# Designing a minibinder against RuvC

The target is the crossover junction endodeoxyribonuclease RuvC from Neorickettsia sennetsu.

Target sequence: MSYVALGVDPGLLRTGWAVVEYDGLCNVRYIDSGIVKTASQGSLSARLEKIHRGISDVIEKVNPSVAVLEKVFVNNNPYSSLNLAYCRGALILTLALKGLFIVEFAPSVLKKRITGNGRATKAQVKYMVEQLLGLDPCLSKYSDLYDALALAASVTRYDIMEAKGT

Starting binder: GKTKEDILAIVEAGIKEIAANYDPVMQEIQARYLKVFVKKLMKESGISPEERAEILNRLYELAEEYL

Co-folded model of the target and the binder:
Amino acid sequence: MSYVALGVDPGLLRTGWAVVEYDGLCNVRYIDSGIVKTASQGSLSARLEKIHRGISDVIEKVNPSVAVLEKVFVNNNPYSSLNLAYCRGALILTLALKGLFIVEFAPSVLKKRITGNGRATKAQVKYMVEQLLGLDPCLSKYSDLYDALALAASVTRYDIMEAKGT
Amino acid sequence: GKTKEDILAIVEAGIKEIAANYDPVMQEIQARYLKVFVKKLMKESGISPEERAEILNRLYELAEEYL
Repeated sequence: MSYVALGVDPGLLRTGWAVVEYDGLCNVRYIDSGIVKTASQGSLSARLEKIHRGISDVIEKVNPSVAVLEKVFVNNNPYSSLNLAYCRGALILTLALKGLFIVEFAPSVLKKRITGNGRATKAQVKYMVEQLLGLDPCLSKYSDLYDALALAASVTRYDIMEAKGT
Repeated sequence: GKTKEDILAIVEAGIKEIAANYDPVMQEIQARYLKVFVKKLMKESGISPEERAEILNRLYELAEEYL
């Protein structure tokens, strides 16, 4: 079974995205990645519209089978939680309008799928993503994208089947 | 370093262990870990690019057969 996964790392200022192709059970291949940036002085509506259009363009270009997000839990900073929720809401709507099934993982589940350790450090996640996808760690273009790359590289065919059944 | 035959034996044993001990979701995940481990082992052992392709193709075949 061959499919394409889009990982999205929401951020009102910077939304990371990554695209990975799966071909069979253990063949996972990097396709593309990038960031949708917004102006910090822009209105919320303008920033969310830019994020919506940016991710829509990626979806139209690569035609993914599934989108992958991290589950969000409220933290101690209500301001940053609210901004993340706005961005995440706009992204979920974008994905739904494009007809994509959405898979969500808690942070510990994501870490366990990537490294085998639900309490892995960011460095351990980065290393395993590099190994899984054959990334050159000397290339700076991936430095802000490891969260999106990890999300894209974390799914199995069974996650997609489960999402389709909801 | 290990020979091609040594690594093929590791691949076969690894796939069979995964098939015996994991549910289907974790079988896919563990197969990816095995591939990463095998690629590292081939590099450390100086396995030729042609032989690396043969070993990886065998890993894919066994994964499809057993998982």

All structures and binding effects here are computed, not measured.

## Variant 1

Problem: Binder S45, in helix 2, has no stable target contact, while Y60, in helix 3, rests against target C26. What do S45N and Y60D do?

Solution: Computed binding is essentially unchanged, so the baseline stays. D60 only grazes target C26 and N27, and binder E64 gains contact with target L25. The tyrosine seems dispensable here.

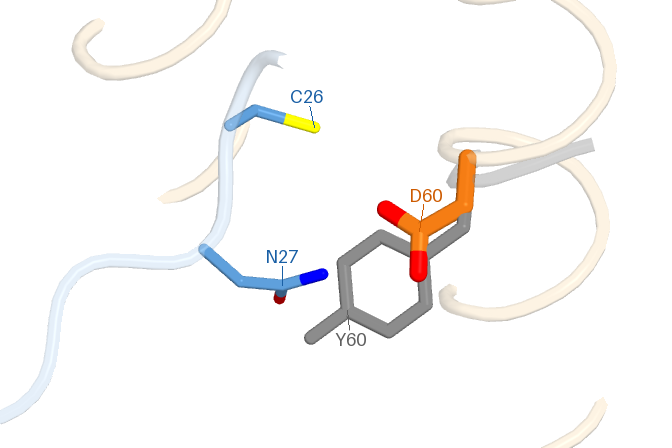
Y60D near target C26 and N27, with the old side chain gray, the new one orange and target residues blue. Dashes in these pictures mark polar contacts in a single prediction; the text counts only contacts that most of the models share.

## Variant 2

Problem: In binder helix 2, P24 touches target Y158. R32 lies against target Y22, C26 and V28 and hydrogen-bonds to the V155 backbone. How do P24T and R32G fare?

Solution: Computed binding goes down, and both are dropped. T24 still touches target Y158, but G32 gives up arginine's contacts, and binder E28 loses its salt bridge to target R157. Removing the long side chain is the likelier cause.

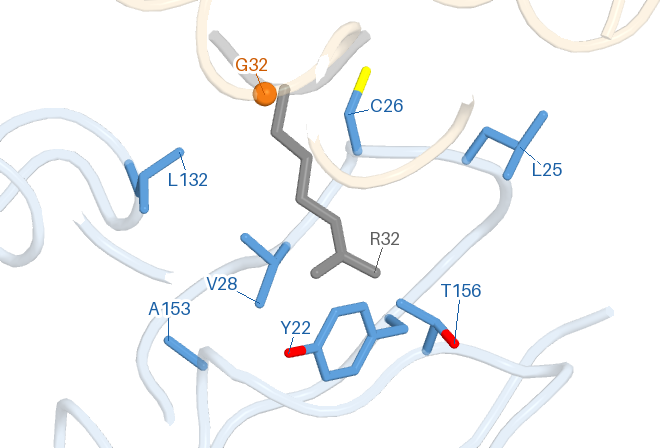
R32G with target Y22, C26 and V28.

## Variant 3

Problem: Binder R32 packs and hydrogen-bonds, whereas terminal L67 just brushes target L25 and R157. What follows from R32Y and L67F?

Solution: The pair is predicted to destabilize the complex greatly and is discarded. No reliable binding pose emerges, leaving no contacts to explain the result.

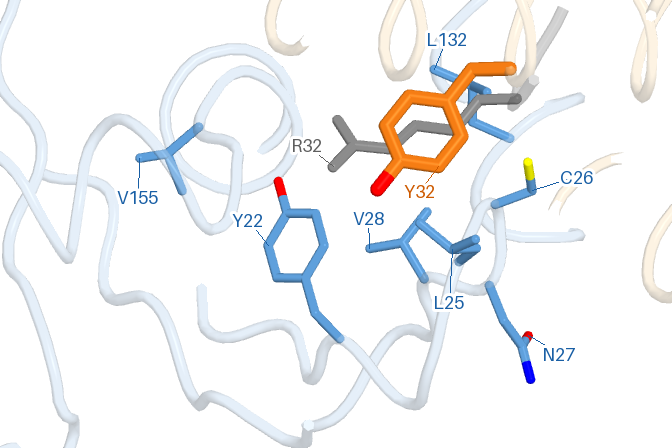
R32Y with target Y22, C26 and V155.

## Variant 4

Problem: Binder Y60 meets target C26, and L67 sits at the interface's fringe. What about Y60W with L67E?

Solution: The variant is predicted to impair binding and is set aside. W60 meets target L25 instead, and E67 makes no lasting contact. Binder E28 shifts from target L25 toward Y22, losing its hydrogen bond to the R157 backbone. The larger ring may crowd this region.

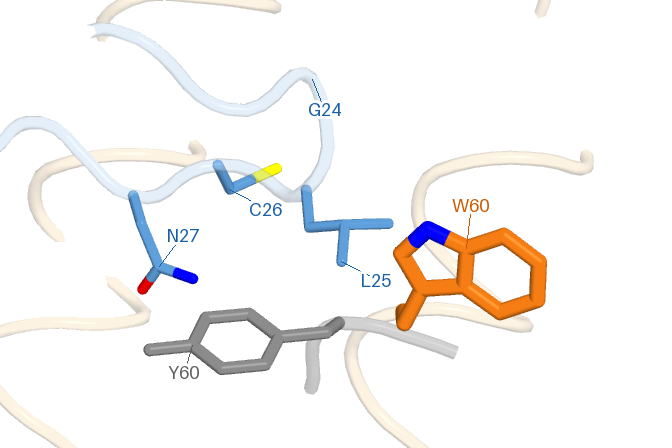
Y60W with target L25, C26 and N27.

## Variant 5

Problem: Binder Y33, in helix 2, hydrogen-bonds to the backbone of target K112, R113 and G116 and lies against I114, G116 and M128. E50, in helix 3, has no stable target contact. What do Y33F and E50K do?

Solution: Computed binding goes up, and both enter the baseline. F33 loses the hydrogen bonds but keeps the packing and adds target T115. Binder R32 gains a bond to the target's A153 backbone. Burying a hydroxyl may cost more than its bonds repay, although K50, still without contact, could also contribute.

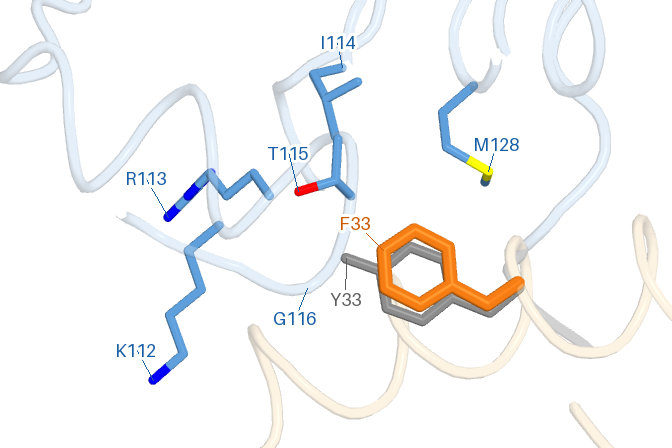
Y33F with target K112, R113, I114, T115, G116 and M128.

## Variant 6

Problem: Binder I18, in helix 1, makes no regular target contact, while K40, in helix 2, hydrogen-bonds to target Y127. How do I18L and K40R fare?

Solution: They are predicted to destabilize the complex, so neither stays. R40 keeps the hydrogen bond, while binder E28 loses contact with target Y158. The contacts offer no clear explanation.

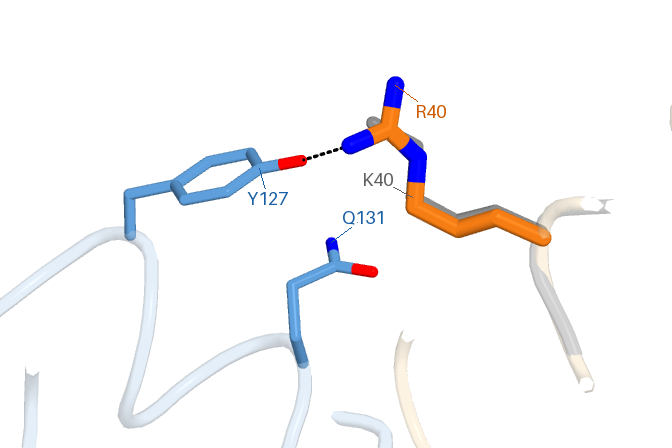
K40R with target Y127 and Q131.

## Variant 7

Problem: Binder E28, in helix 2, lies against target L25, T156, R157 and Y158, forming a salt bridge and a backbone hydrogen bond with R157. Binder A31 grazes target C26. What follows from E28D and A31S?

Solution: Computed binding goes down sharply, and the baseline stands. D28 keeps the salt bridge and bonds to target Y22, but loses the backbone bond and most of the packing. S31 still grazes target C26. Glutamate's reach probably matters, as well as its charge.

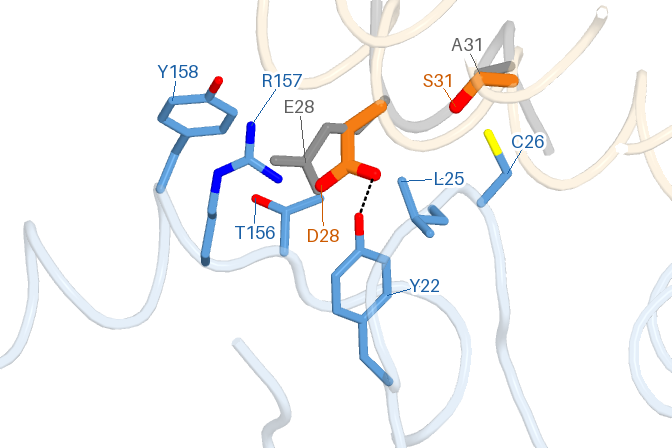
E28D and A31S with target Y22, C26, T156 and R157.

## Variant 8

Problem: Binder P24 touches target Y158, and L59, in helix 3, skims target C26. What do P24N and L59M do?

Solution: Predicted binding holds about level, and neither is adopted. N24 preserves the contact, while M59 makes no lasting one. Both positions appear to tolerate these replacements.

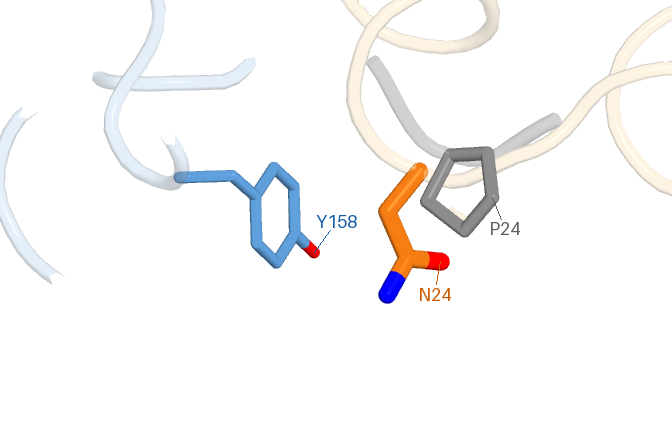
P24N beside target Y158.

## Variant 9

Problem: Binder E28 pairs with target R157, and F33 rests on target I114, T115, G116 and M128. What about E28Q with F33Y?

Solution: This pair is predicted to impair binding severely and is dropped. Q28 keeps the backbone bond to target R157 but cannot form a salt bridge. Y33 regains its backbone bonds and loses target M128. Both the missing charge and the restored hydroxyl may contribute.

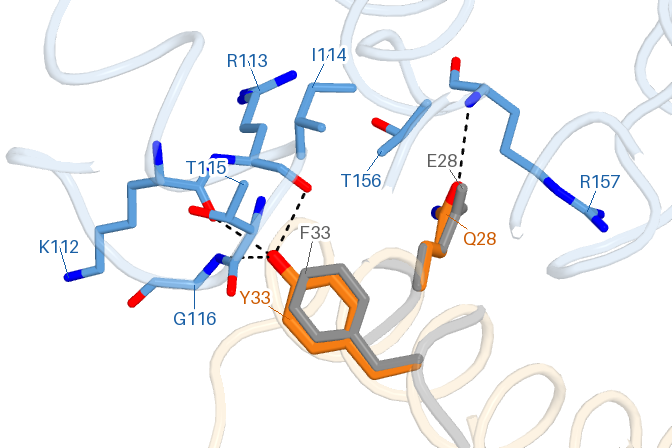
F33Y and E28Q with target K112, R113, G116 and R157.

## Variant 10

Problem: Binder F37, in helix 2, has no stable target contact, while Y60 touches target C26. How do F37K and Y60D fare?

Solution: They are predicted to stabilize the complex, and both join the baseline. D60 hydrogen-bonds to target N27, K37 makes no regular contact, and binder R32 loses its bond to target A153. The new bond may help, but Y60D was part of the neutral variant 1, so K37 or the changed background may matter too.

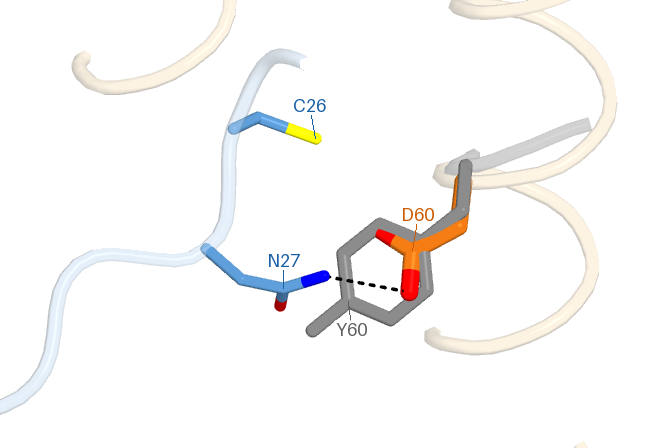
Y60D beside target C26 and N27.

## Variant 11

Problem: In binder helix 2, V25 meets target Y158, and V36 meets target Q131 and L132. What do V25E and V36A do?

Solution: Computed binding goes down steeply, so both are discarded. E25 forms a salt bridge with target R113 but also approaches the acidic D159 and E162. A36 hardly reaches valine's partners. Repulsion and lost packing plausibly outweigh the new bridge.

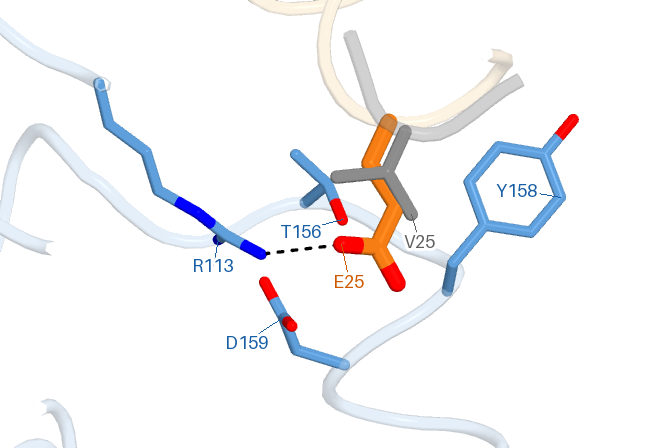
V25E with target R113, Y158 and D159.

## Variant 12

Problem: Binder I29, in helix 2, sits against target R113 and T156, and R32 against target Y22, C26 and V28. What follows from I29L and R32W?

Solution: The variant is predicted to destabilize the complex greatly and is not kept. No dependable pose is found. Tryptophan may fit poorly, but there are no contacts to confirm this or to separate the replacements.

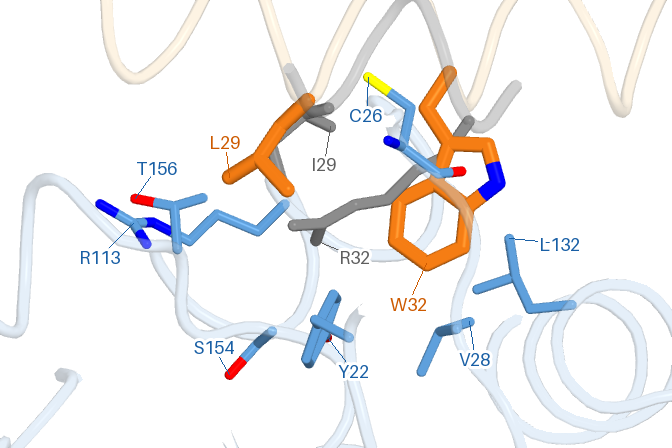
R32W and I29L with target Y22, V28, R113 and T156.

## Variant 13

Problem: Binder V25 touches target Y158, and A63, in helix 3, touches target L25. How do V25L and A63K fare?

Solution: They are predicted to impair binding, and the baseline stands. The new leucine adds contact with target R113 and T156, and K63 hydrogen-bonds to target N27 and the L25 backbone. However, binder E28 and E64 lose interactions with target L25, and binder R32 leaves target C26. The larger side chains may displace useful contacts.

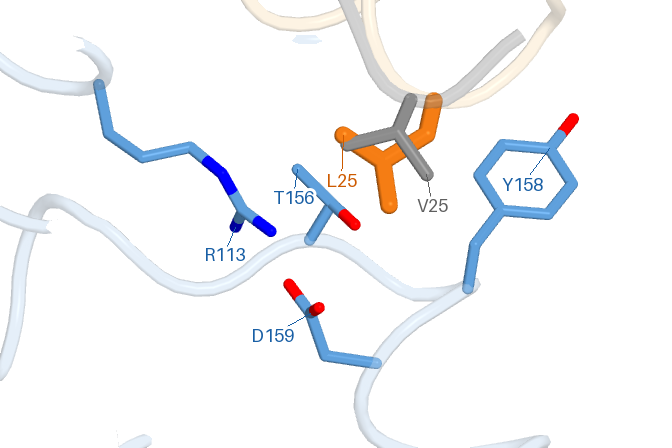
V25L with target R113, T156 and Y158.

## Variant 14

Problem: Binder I29 rests on target R113 and T156, while L59 skims target C26. What about I29A with L59A?

Solution: Computed binding goes down markedly, and neither stays. A29 scarcely reaches target R113, A59 makes no lasting contact, and binder R32 loses target V28. A gap at position 29 is a likely cause, though trimming L59 could also loosen the binder's fold.

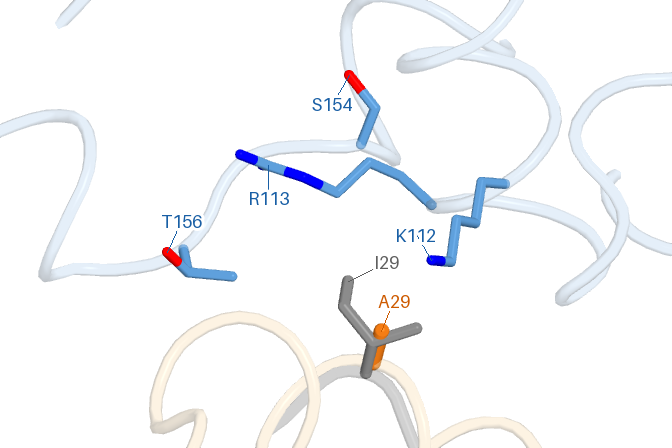
I29A with target R113 and T156.

## Variant 15

Problem: Binder R32 bonds to the target's V155 backbone. K35, a helical turn along, touches target C26 and hydrogen-bonds to N27. What do R32L and K35H do?

Solution: The pair is predicted to impair binding strongly and is dropped. L32 keeps the packing but not the hydrogen bond, and H35 bonds to the target's C26 backbone instead of N27. Binder D60 also loses its bond to target N27. Packing alone apparently cannot replace these polar links.

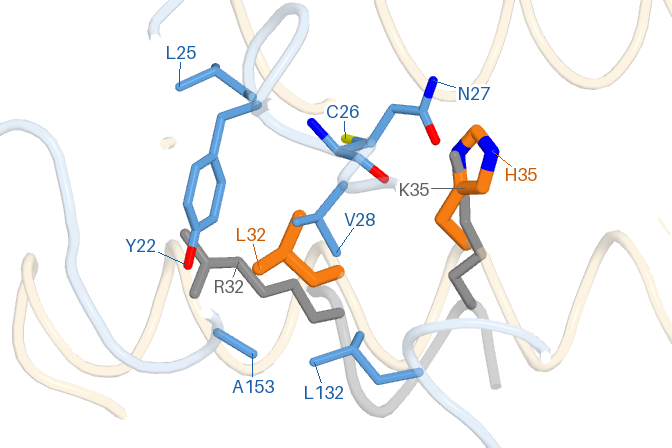
R32L and K35H with target Y22, C26, N27 and V28.

## Variant 16

Problem: Binder R32 lies against target Y22, C26 and V28, and F33 covers target I114, T115, G116 and M128. What follows from R32F and F33Q?

Solution: Computed binding goes down sharply, leaving the baseline unchanged. F32 packs broadly but cannot bond to target V155. Q33 bonds to the backbone of target K112 and R113 but loses the ring's packing. Each site seems to need the chemistry it gave up.

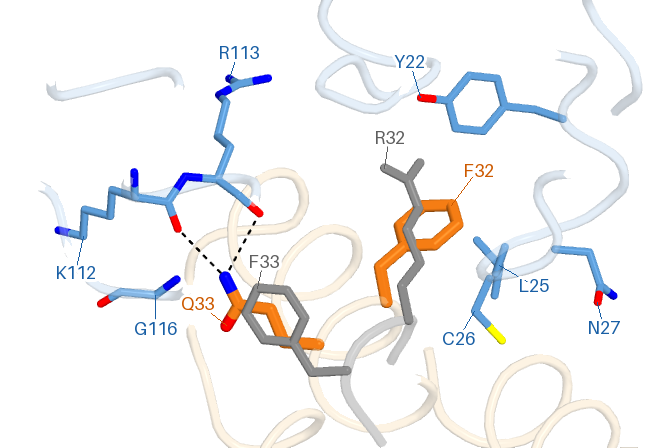
R32F and F33Q with target Y22, C26, K112 and R113.

## The resulting design

The best design carries Y33F, F37K, E50K and Y60D. Its computed binding is far better than the starting binder's, and its interface is confidently predicted.

Final binder: GKTKEDILAIVEAGIKEIAANYDPVMQEIQARFLKVKVKKLMKESGISPKERAEILNRLDELAEEYL

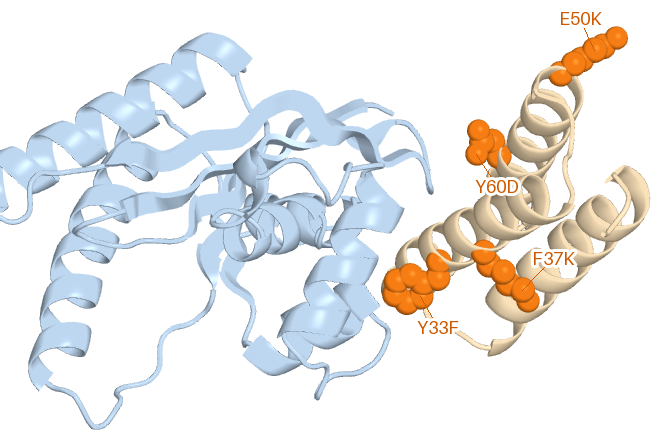
The final complex, with the target pale blue, the binder pale orange and side chains that differ from the start as orange spheres.

## What this target wants

The replacements came in pairs, so each position's role is an inference. The predictions favor an interface carried by binder helix 2. Glutamate at position 28 offers both charge and reach toward target R157. Arginine at 32 combines packing against target Y22, C26 and V28 with a backbone hydrogen bond, and every variant replacing it fares worse. Phenylalanine at 33 suits the patch around target I114 and M128.

Around these, the predictions favor valine at binder positions 25 and 36 and isoleucine at 29 for nonpolar packing. Lysine at 35 and aspartate at 60 supply hydrogen bonds to target N27.

They argue against shortening or neutralizing binder E28, putting polar groups at 33, shrinking 29 or 36, placing an acid near target D159 and E162, or adding bulk around target L25.